# Tuning an antibody against a DUF960 protein

The target is a DUF960 domain-containing protein from Eubacteriales, possibly just one domain of it: MFDKERYITRGIMEQINPLIYLILWEMLDEKDVEEKDYLQVFDLKISEEEEGLQEIIHTQEKYNNSMKFYTNFGVNAKVYVIDTGESETMFLEGEL

The starting binder is an antibody Fv: VH: EVQLQQSGPELVKPGASVKISCKASGYTNTKNYINWVKQSHGKNLEWIGLIYMDDGDTRYNQKFKGKATLTVDKSSRTAYMELLSLTSEDSAVYYCARSRTSSSYFDVWGAGTTVTVSS VL: DIQMTQTTSSLSASLGDRVTISCRASQDISYKLHWYQQKPDGTVNLLIFYAALLPSGVPSRFSGSGSGTDYSLTISNLEQEDIATYFCQQSYSLPPTFGGGTKLEIK

Modelled complex:
Amino acid sequence: MFDKERYITRGIMEQINPLIYLILWEMLDEKDVEEKDYLQVFDLKISEEEEGLQEIIHTQEKYNNSMKFYTNFGVNAKVYVIDTGESETMFLEGEL
Amino acid sequence: EVQLQQSGPELVKPGASVKISCKASGYTNTKNYINWVKQSHGKNLEWIGLIYMDDGDTRYNQKFKGKATLTVDKSSRTAYMELLSLTSEDSAVYYCARSRTSSSYFDVWGAGTTVTVSS
Amino acid sequence: DIQMTQTTSSLSASLGDRVTISCRASQDISYKLHWYQQKPDGTVNLLIFYAALLPSGVPSRFSGSGSGTDYSLTISNLEQEDIATYFCQQSYSLPPTFGGGTKLEIK
């Protein structure tokens, strides 16, 4: 799983800054995520306590991890990556 | 807090070998990479290679194949680099640095180990 | 190998200044450009990753920008502790490669 052509939806392209979704791909590719589920979940939150702080929580059934960094283009979103058997697609919650 | 502790300075003769260490502390897993970087004359940085702490899998810069050998002791969370057949061109500061993937930025650096090769 | 070029090897500035350090890649590296600060004592720290993202603990006076082949690091309101050598590094392809460094001095 997760060794195929990668796509992002129009919703991702329009709402998520490229530097942020590149980080999501990087987090997915960490060797710590060795037994990948077909569905990966990323919860993107702008910190309420620190200006400019983006937090990302990456989860799947057997694993979770987090990352945080400062940026001027942060976003609140839930993002999924799914392995459909022929490709890997990143999309927003509710996009289908 | 993640830290990388490197072994102390080495003064060695040409033709000898040296083995330097990089001990990881402050986190509980070995699912990350230790990279080795050479700094010549206090400026030029060159990547030597990496090792996965969990299974010892390695990749080398072609330039350093045959010069450097990377190993790991998983139980002590210590990575090692051995430099072979030393010459004056091997005199440098050698850093270890952590990455989370095999092609990434280096988020934690050791303090460096100075190797001086002199006759 | 991807060549990384920092054309300015040394830069002299005054406290409070705004300085910009440039880095050019020999090909498009798609934001996979990172900046490191090396203090005079040899200590190396990650300063910026993916062109513009700041790790926790890095002062906000540091910022990064760029795309494609051209990237820059900006230091606003220069402080004494910013005396260091700054290196860029690409992670687009193996082997990762570094720029030649830009040494920042206070005049």
């Amino acid at each position: 799983m997760f060794d195929k052509e990668r796509y992002i939806t129009r919703g991702i392209m329009e709402q998520i800054n490229p530097l942020i979704y590149l980080i999501l791909w990087e987090m997915l590719d960490e060797k710590d995520v060795e037994e990948k589920d077909y569905l990966q979940v990323f919860d993107l939150k702008i910190s309420e306590e620190e200006e400019g702080l983006q937090e990302i929580i990456h989860t799947q059934e057997k694993y979770n991890n987090s990352m945080k960094f400062y940026t001027n283009f942060g976003v609140n979103a839930k993002v999924y990556v799914i392995d459909t058997g022929e490709s890997e697609t990143m999309f927003l919650e509710g996009e289908l | 807090e993640v830290q990388l502790q490197q072994s102390g300075p080495e003064l060695v003769k040409p033709g000898a070998s040296v083995k330097i260490s990089c001990k990881a502390s402050g986190y509980t897993n070995t699912k990350n990479y230790i990279n080795w970087v050479k700094q010549s004359h206090g400026k030029n940085l060159e990547w030597i290679g990496l090792i996965y702490m969990d299974d010892g899998d390695t990749r080398y810069n072609q330039k350093f194949k045959g010069k450097a050998t990377l190993t790991v002791d998983k139980s002590s969370r210590t990575a090692y680099m051995e430099l072979l057949s030393l010459t004056s061109e091997d005199s440098a500061v050698y850093y270890c640095a952590r990455s989370r993937t095999s092609s990434s930025y280096f988020d934690v650096w050791g303090a460096g180990t100075t190797v001086t090769v002199s006759s | 190998d991807i060549q990384m070029t920092q054309t300015t090897s040394s830069l002299s500035a005054s406290l409070g200044d705004r300085v910009t350090i440039s880095c050019r890649a020999s090909q498009d590296i798609s934001y996979k450009l990172h900046w490191y600060q090396q203090k005079p004592d040899g200590t190396v720290n990650l300063l910026i990753f993916y062109a513009a993202l700041l790790p926790s603990g890095v002062p906000s006076r540091f910022s990064g920008s760029g795309s494609g082949t051209d990237y820059s690091l900006t230091i606003s309101n220069l402080e004494q502790e910013d005396i260091a050598t700054y290196f860029c590094q690409q992670s687009y392809s193996l082997p990762p490669t570094f720029g030649g460094g830009t040494k920042l001095e206070i005049k």

Numbering runs sequentially along each chain. All structures are computed, and each reported shift in binding comes from how a structure prediction model rates that variant's interface, with nothing measured.

The site has two parts. VL covers a hydrophobic patch formed by the target's helical L19, L22 and I23 and nearby F69, Y70 and F73. VH faces a charged stretch running from E26 and D29 on the helix into a loop bearing E30, K31, D32 and E34. Each round alters the baseline, the best design so far.

## Round 1: VL position 50

Changing Y to N at position 50 of VL is predicted to weaken binding greatly. This CDR-L2 tyrosine lies against target L22 and I23 and hydrogen-bonds to E26. With asparagine, the model cannot place the antibody reliably. A small polar amide probably makes a poor cover for these aliphatic side chains.

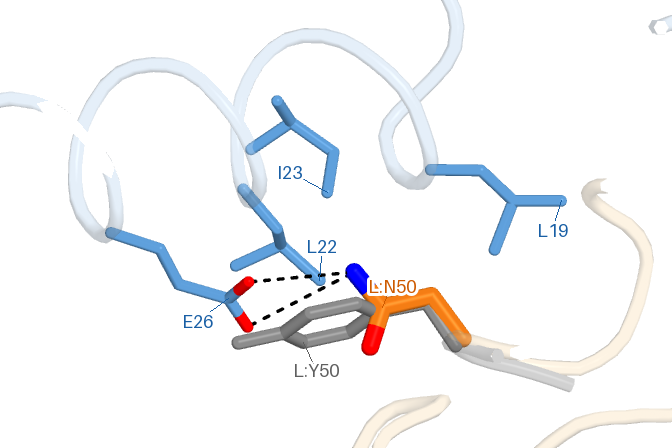
Y to N at VL position 50 near target L19, L22, I23 and E26, with the old side chain gray, the new one orange and target residues blue. Each close-up shows one of several predicted models, with close polar atoms joined by dashes; the description keeps to bonds found in a majority of the models.

## Round 2: VL position 55

With P to G at position 55 of VL, predicted affinity decreases sharply. The proline only grazes target Y70, so its contacts do not explain why the variant has no dependable pose. Its rigid ring may brace CDR-L2, where neighboring VL L54 makes a backbone hydrogen bond with Y70.

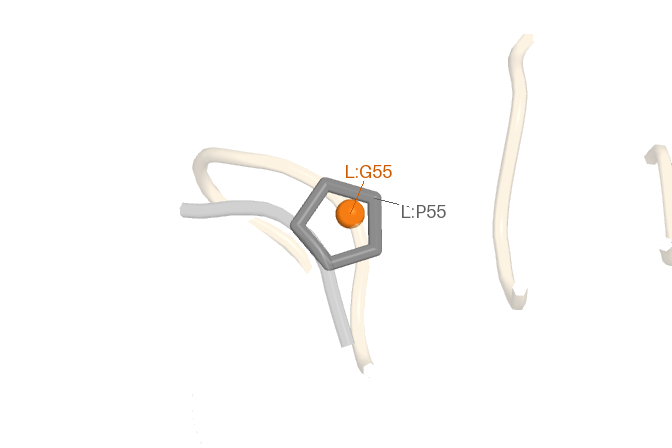
P to G at VL position 55, with no target residue close enough to draw.

## Round 3: VH position 52

Y to W at position 52 of VH leaves predicted binding about the same. Either ring rests on target K31. VH D55 gains a salt bridge to that lysine while VH Y33 loses contact with it, and the larger CDR-H2 aromatic brings no evident benefit. The baseline stays.

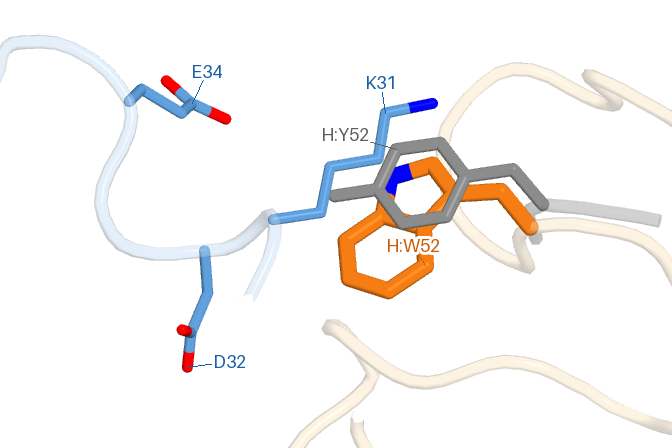
Y to W at VH position 52, beside target K31, D32 and E34.

## Round 4: VL position 49

After F to T at position 49 of VL, the antibody is far less likely to bind, by the model. Although a framework residue, the phenylalanine sits against target I23 and F69, spanning helix and strand. The threonine variant has no trustworthy pose, plausibly because its short, partly polar side chain cannot fill that space.

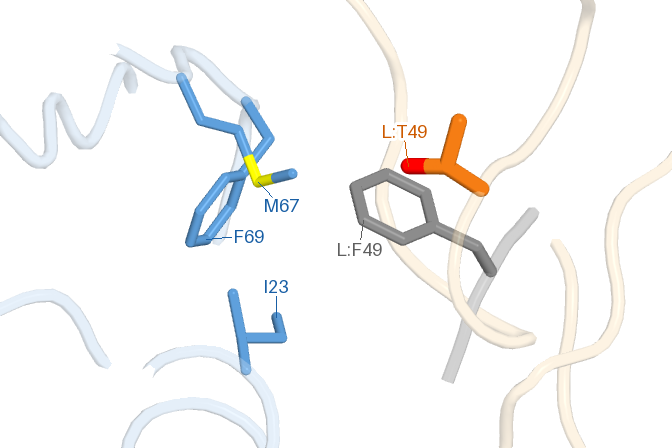
F to T at VL position 49, beside target I23, M67 and F69.

## Round 5: VL position 50

Y to E at position 50 of VL is predicted to impair binding severely. The tyrosine's contacts with target L22, I23 and E26 give way to an uncertain pose. Glutamate would put negative charge against nonpolar side chains and near acidic E26, both likely to be costly.

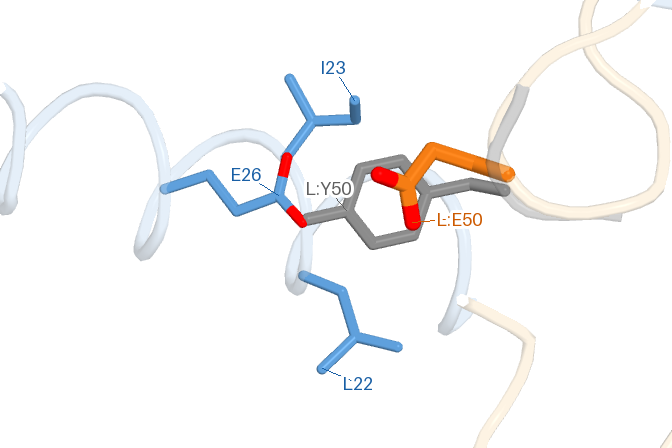
Y to E at VL position 50, beside target L22, I23 and E26.

## Round 6: VH position 102

For S to P at position 102 of VH, the predicted effect is neutral. Neither residue makes lasting contact with the target, and CDR-H3 appears to tolerate proline in this pose. Serine is retained.

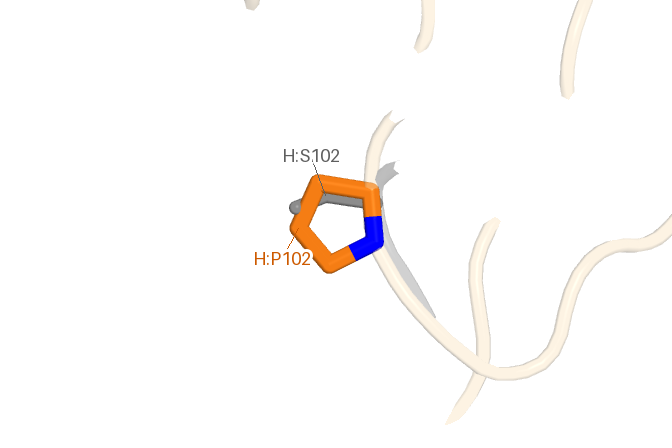
S to P at VH position 102, with no target residue near enough to show.

## Round 7: VL position 56

Predicted affinity holds roughly steady with S to G at position 56 of VL. Serine brushes target K68 and Y70, and glycine only Y70. VL L54 also stops packing against Y70, suggesting that this edge contact contributes little. The baseline is unchanged.

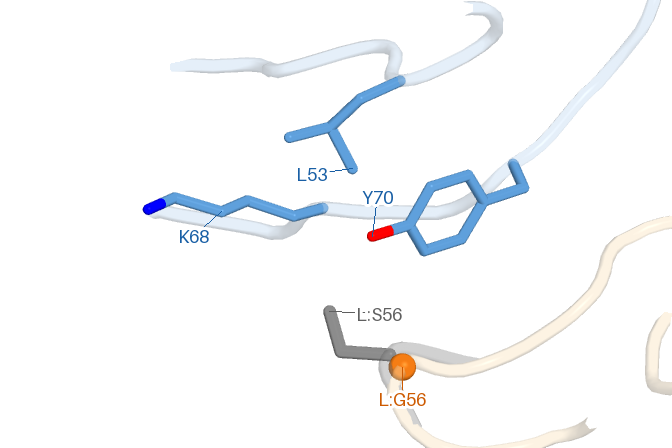
S to G at VL position 56, with target L53, K68 and Y70.

## Round 8: VH position 52

Y to Q at position 52 of VH makes little difference to predicted binding. Glutamine gives up the contact with target K31, as does VH Y33, while VH D54 no longer sits near the like charge of target E34. These shifts may offset each other, but an aromatic ring seems optional here. Tyrosine stays.

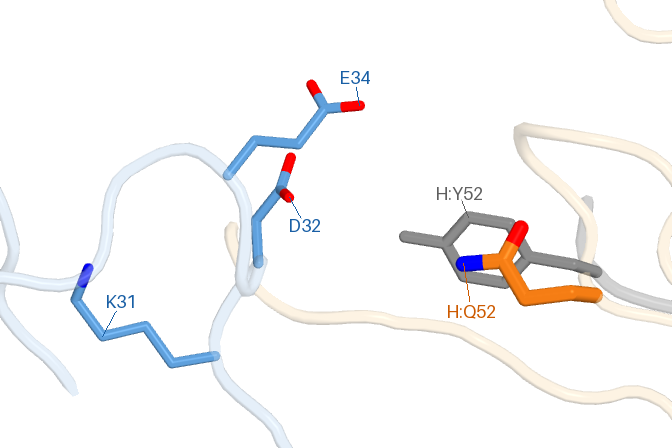
Y to Q at VH position 52, near target K31, D32 and E34.

## Round 9: VH position 33

Y to K at position 33 of VH is predicted to strengthen binding greatly. The CDR-H1 tyrosine rests on target K31, whereas the lysine has no stable target contact, so the benefit looks indirect. VH D54 and D55 now form salt bridges with target K31, and D54 is no longer close to E34. In CDR-H3, R100 reaches target M67, while T101 loses its hydrogen bond to E26 and its packing on E30.

Replacing the ring may let the target's lysine settle against acidic CDR-H2. This design becomes the baseline.

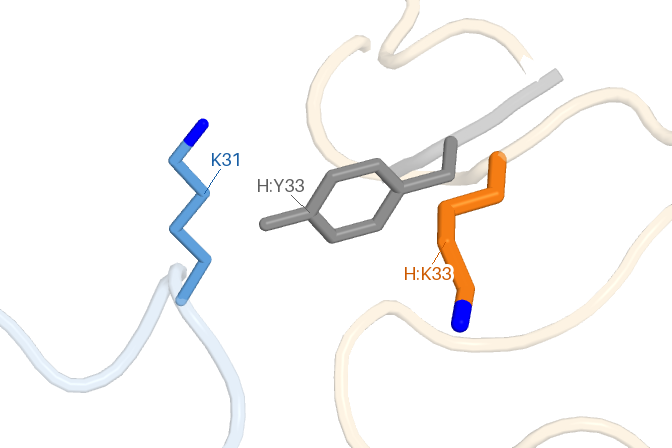
Y to K at VH position 33, near target K31.

## Round 10: VH position 102

Tried on the new baseline, S to P at position 102 of VH has a negative predicted effect. The serine now nestles against target E26, D29 and E30, hydrogen-bonding to the E26 backbone and, through both side chain and backbone, to E30. Proline has neither a hydroxyl nor a backbone NH, and only skims E26 and E30.

New salt bridges, from VH K33 to target E30 and VH D57 to target K31, apparently cannot compensate. Compare round 6: the cost of a change depends on the surrounding design. Serine stays.

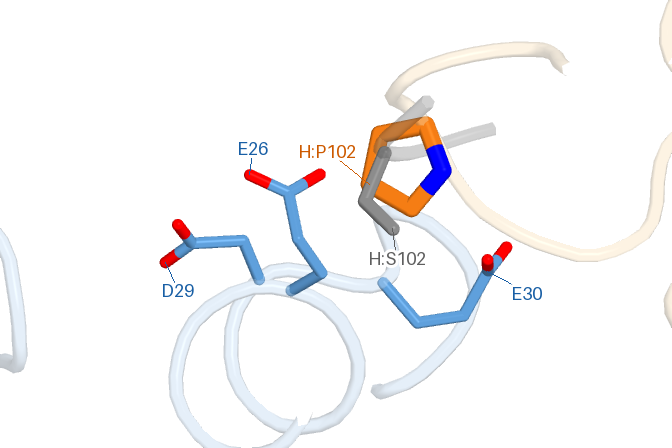
S to P at VH position 102, beside target E26, D29 and E30.

## Round 11: VL position 50

Predicted affinity increases with Y to I at position 50 of VL. Isoleucine trades the tyrosine's contacts with target L22, I23 and E26 for packing on L19, and VL Y31 gains contact with target P18. The hydrogen bond to E26 is thus dispensable in this design. Together with asparagine and glutamate, tested on the earlier baseline, this suggests that hydrophobic character is what matters here. The isoleucine is carried forward.

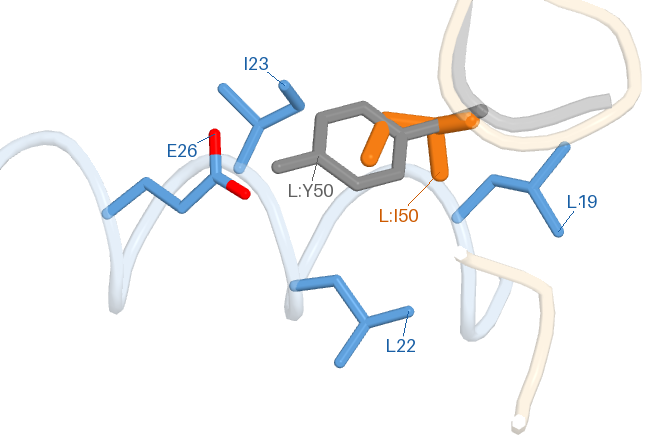
Y to I at VL position 50, beside target L19, L22, I23 and E26.

## Round 12: VH position 101

T to G at position 101 of VH makes the antibody much less likely to bind, by the model. Threonine hydrogen-bonds to target E30 and the backbone of target K31, and also packs against that lysine. Glycine keeps only a backbone hydrogen bond to E30, and the VH D54 salt bridge to target K31 disappears as D57 takes it over. Losing the side chain probably both unfastens and loosens CDR-H3. The change is dropped.

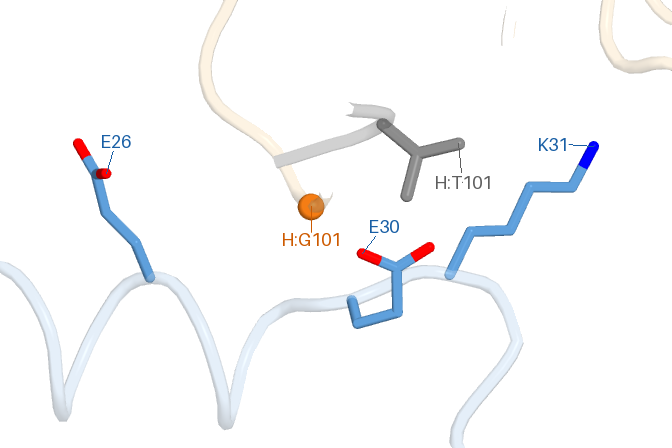
T to G at VH position 101, beside target E26, E30 and K31.

## Round 13: VH position 103

The predicted effect of S to Y at position 103 of VH is strongly negative. Serine makes only glancing contact with target E26, and tyrosine finds no steady partner. Elsewhere, VH K31 loses its salt bridge to target E34, VH D57 replaces D54 on target K31, and VH R100 stops packing on E30. The bulky ring may disturb CDR-H3 and its neighbors. Serine is kept.

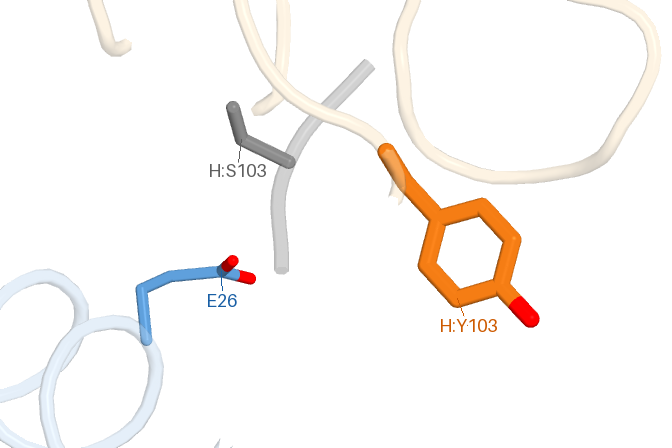
S to Y at VH position 103, near target E26.

## Round 14: VL position 54

L to F at position 54 of VL leaves predicted affinity essentially level. The backbone hydrogen bond with target Y70 persists. Phenylalanine and VL S56 add packing on Y70, while VL A52 loses contact with target F73. The backbone pairing may matter more than the side chain, and leucine remains.

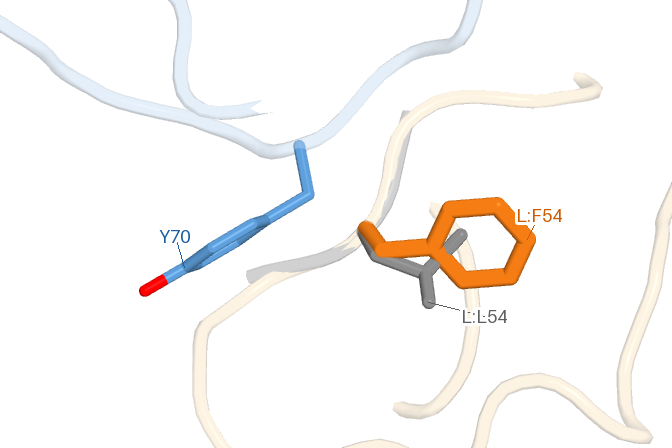
L to F at VL position 54, beside target Y70.

## Round 15: VH position 30

T to K at position 30 of VH is predicted to improve binding. Threonine has no regular target contact, but the longer lysine reaches from CDR-H1 to hydrogen-bond with target N65. Neighboring VH K31 gains packing on target K31 and a backbone hydrogen bond to D32, and VH Y105 hydrogen-bonds to target E26. The added reach, and perhaps positive charge near an acidic surface, may seat VH more snugly. The change is kept.

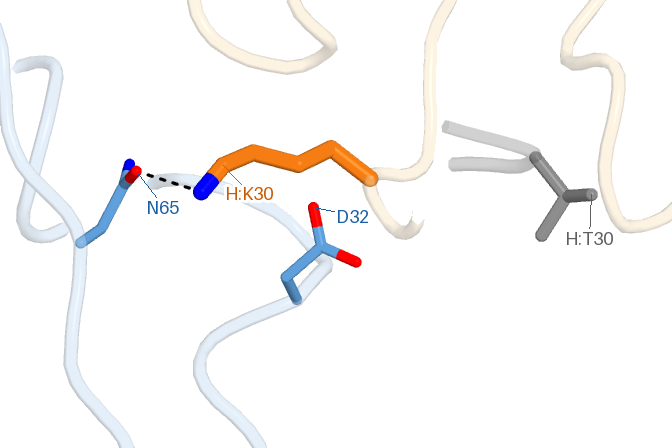
T to K at VH position 30, with the old binder laid onto the new pose, near target D32 and N65.

## The final design

The best design carries VH K30, VH K33 and VL I50: VH: EVQLQQSGPELVKPGASVKISCKASGYTNKKNKINWVKQSHGKNLEWIGLIYMDDGDTRYNQKFKGKATLTVDKSSRTAYMELLSLTSEDSAVYYCARSRTSSSYFDVWGAGTTVTVSS VL: DIQMTQTTSSLSASLGDRVTISCRASQDISYKLHWYQQKPDGTVNLLIFIAALLPSGVPSRFSGSGSGTDYSLTISNLEQEDIATYFCQQSYSLPPTFGGGTKLEIK

Its interface is modelled with confidence, and it is predicted to bind far better than the starting antibody.

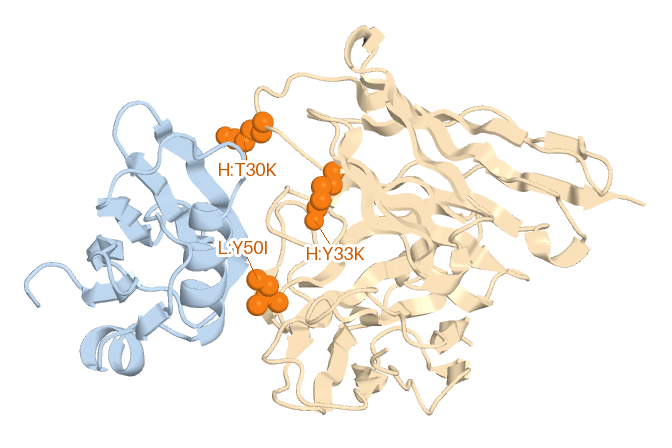
The final complex, with the target pale blue, the binder pale orange and side chains that differ from the start as orange spheres.

## What this target wants

Over the target's hydrophobic patch, the predictions favor nonpolar side chains: VL F49 and I50, flanked by Y31 and L53. VL position 54 pairs its backbone with target Y70, and P55 probably supports it.

Along the charged stretch, they favor matched charges and short hydrogen-bonding side chains. VH D54 and D55 pair with target K31, VH K31 with E34, and VH R100 with E26 and E30, while VH T101 and S102 grip E30 and the nearby backbone. Lysine is preferred at VH 30, where it reaches target N65, and at VH 33, where it seems to act indirectly. VH 52 and VL 56 tolerated the changes tried.

The predictions argue against small polar or acidic residues on the hydrophobic patch, glycine at VL 55 or VH 101, proline at VH 102 once that position engages the target, and a bulky ring at VH 103.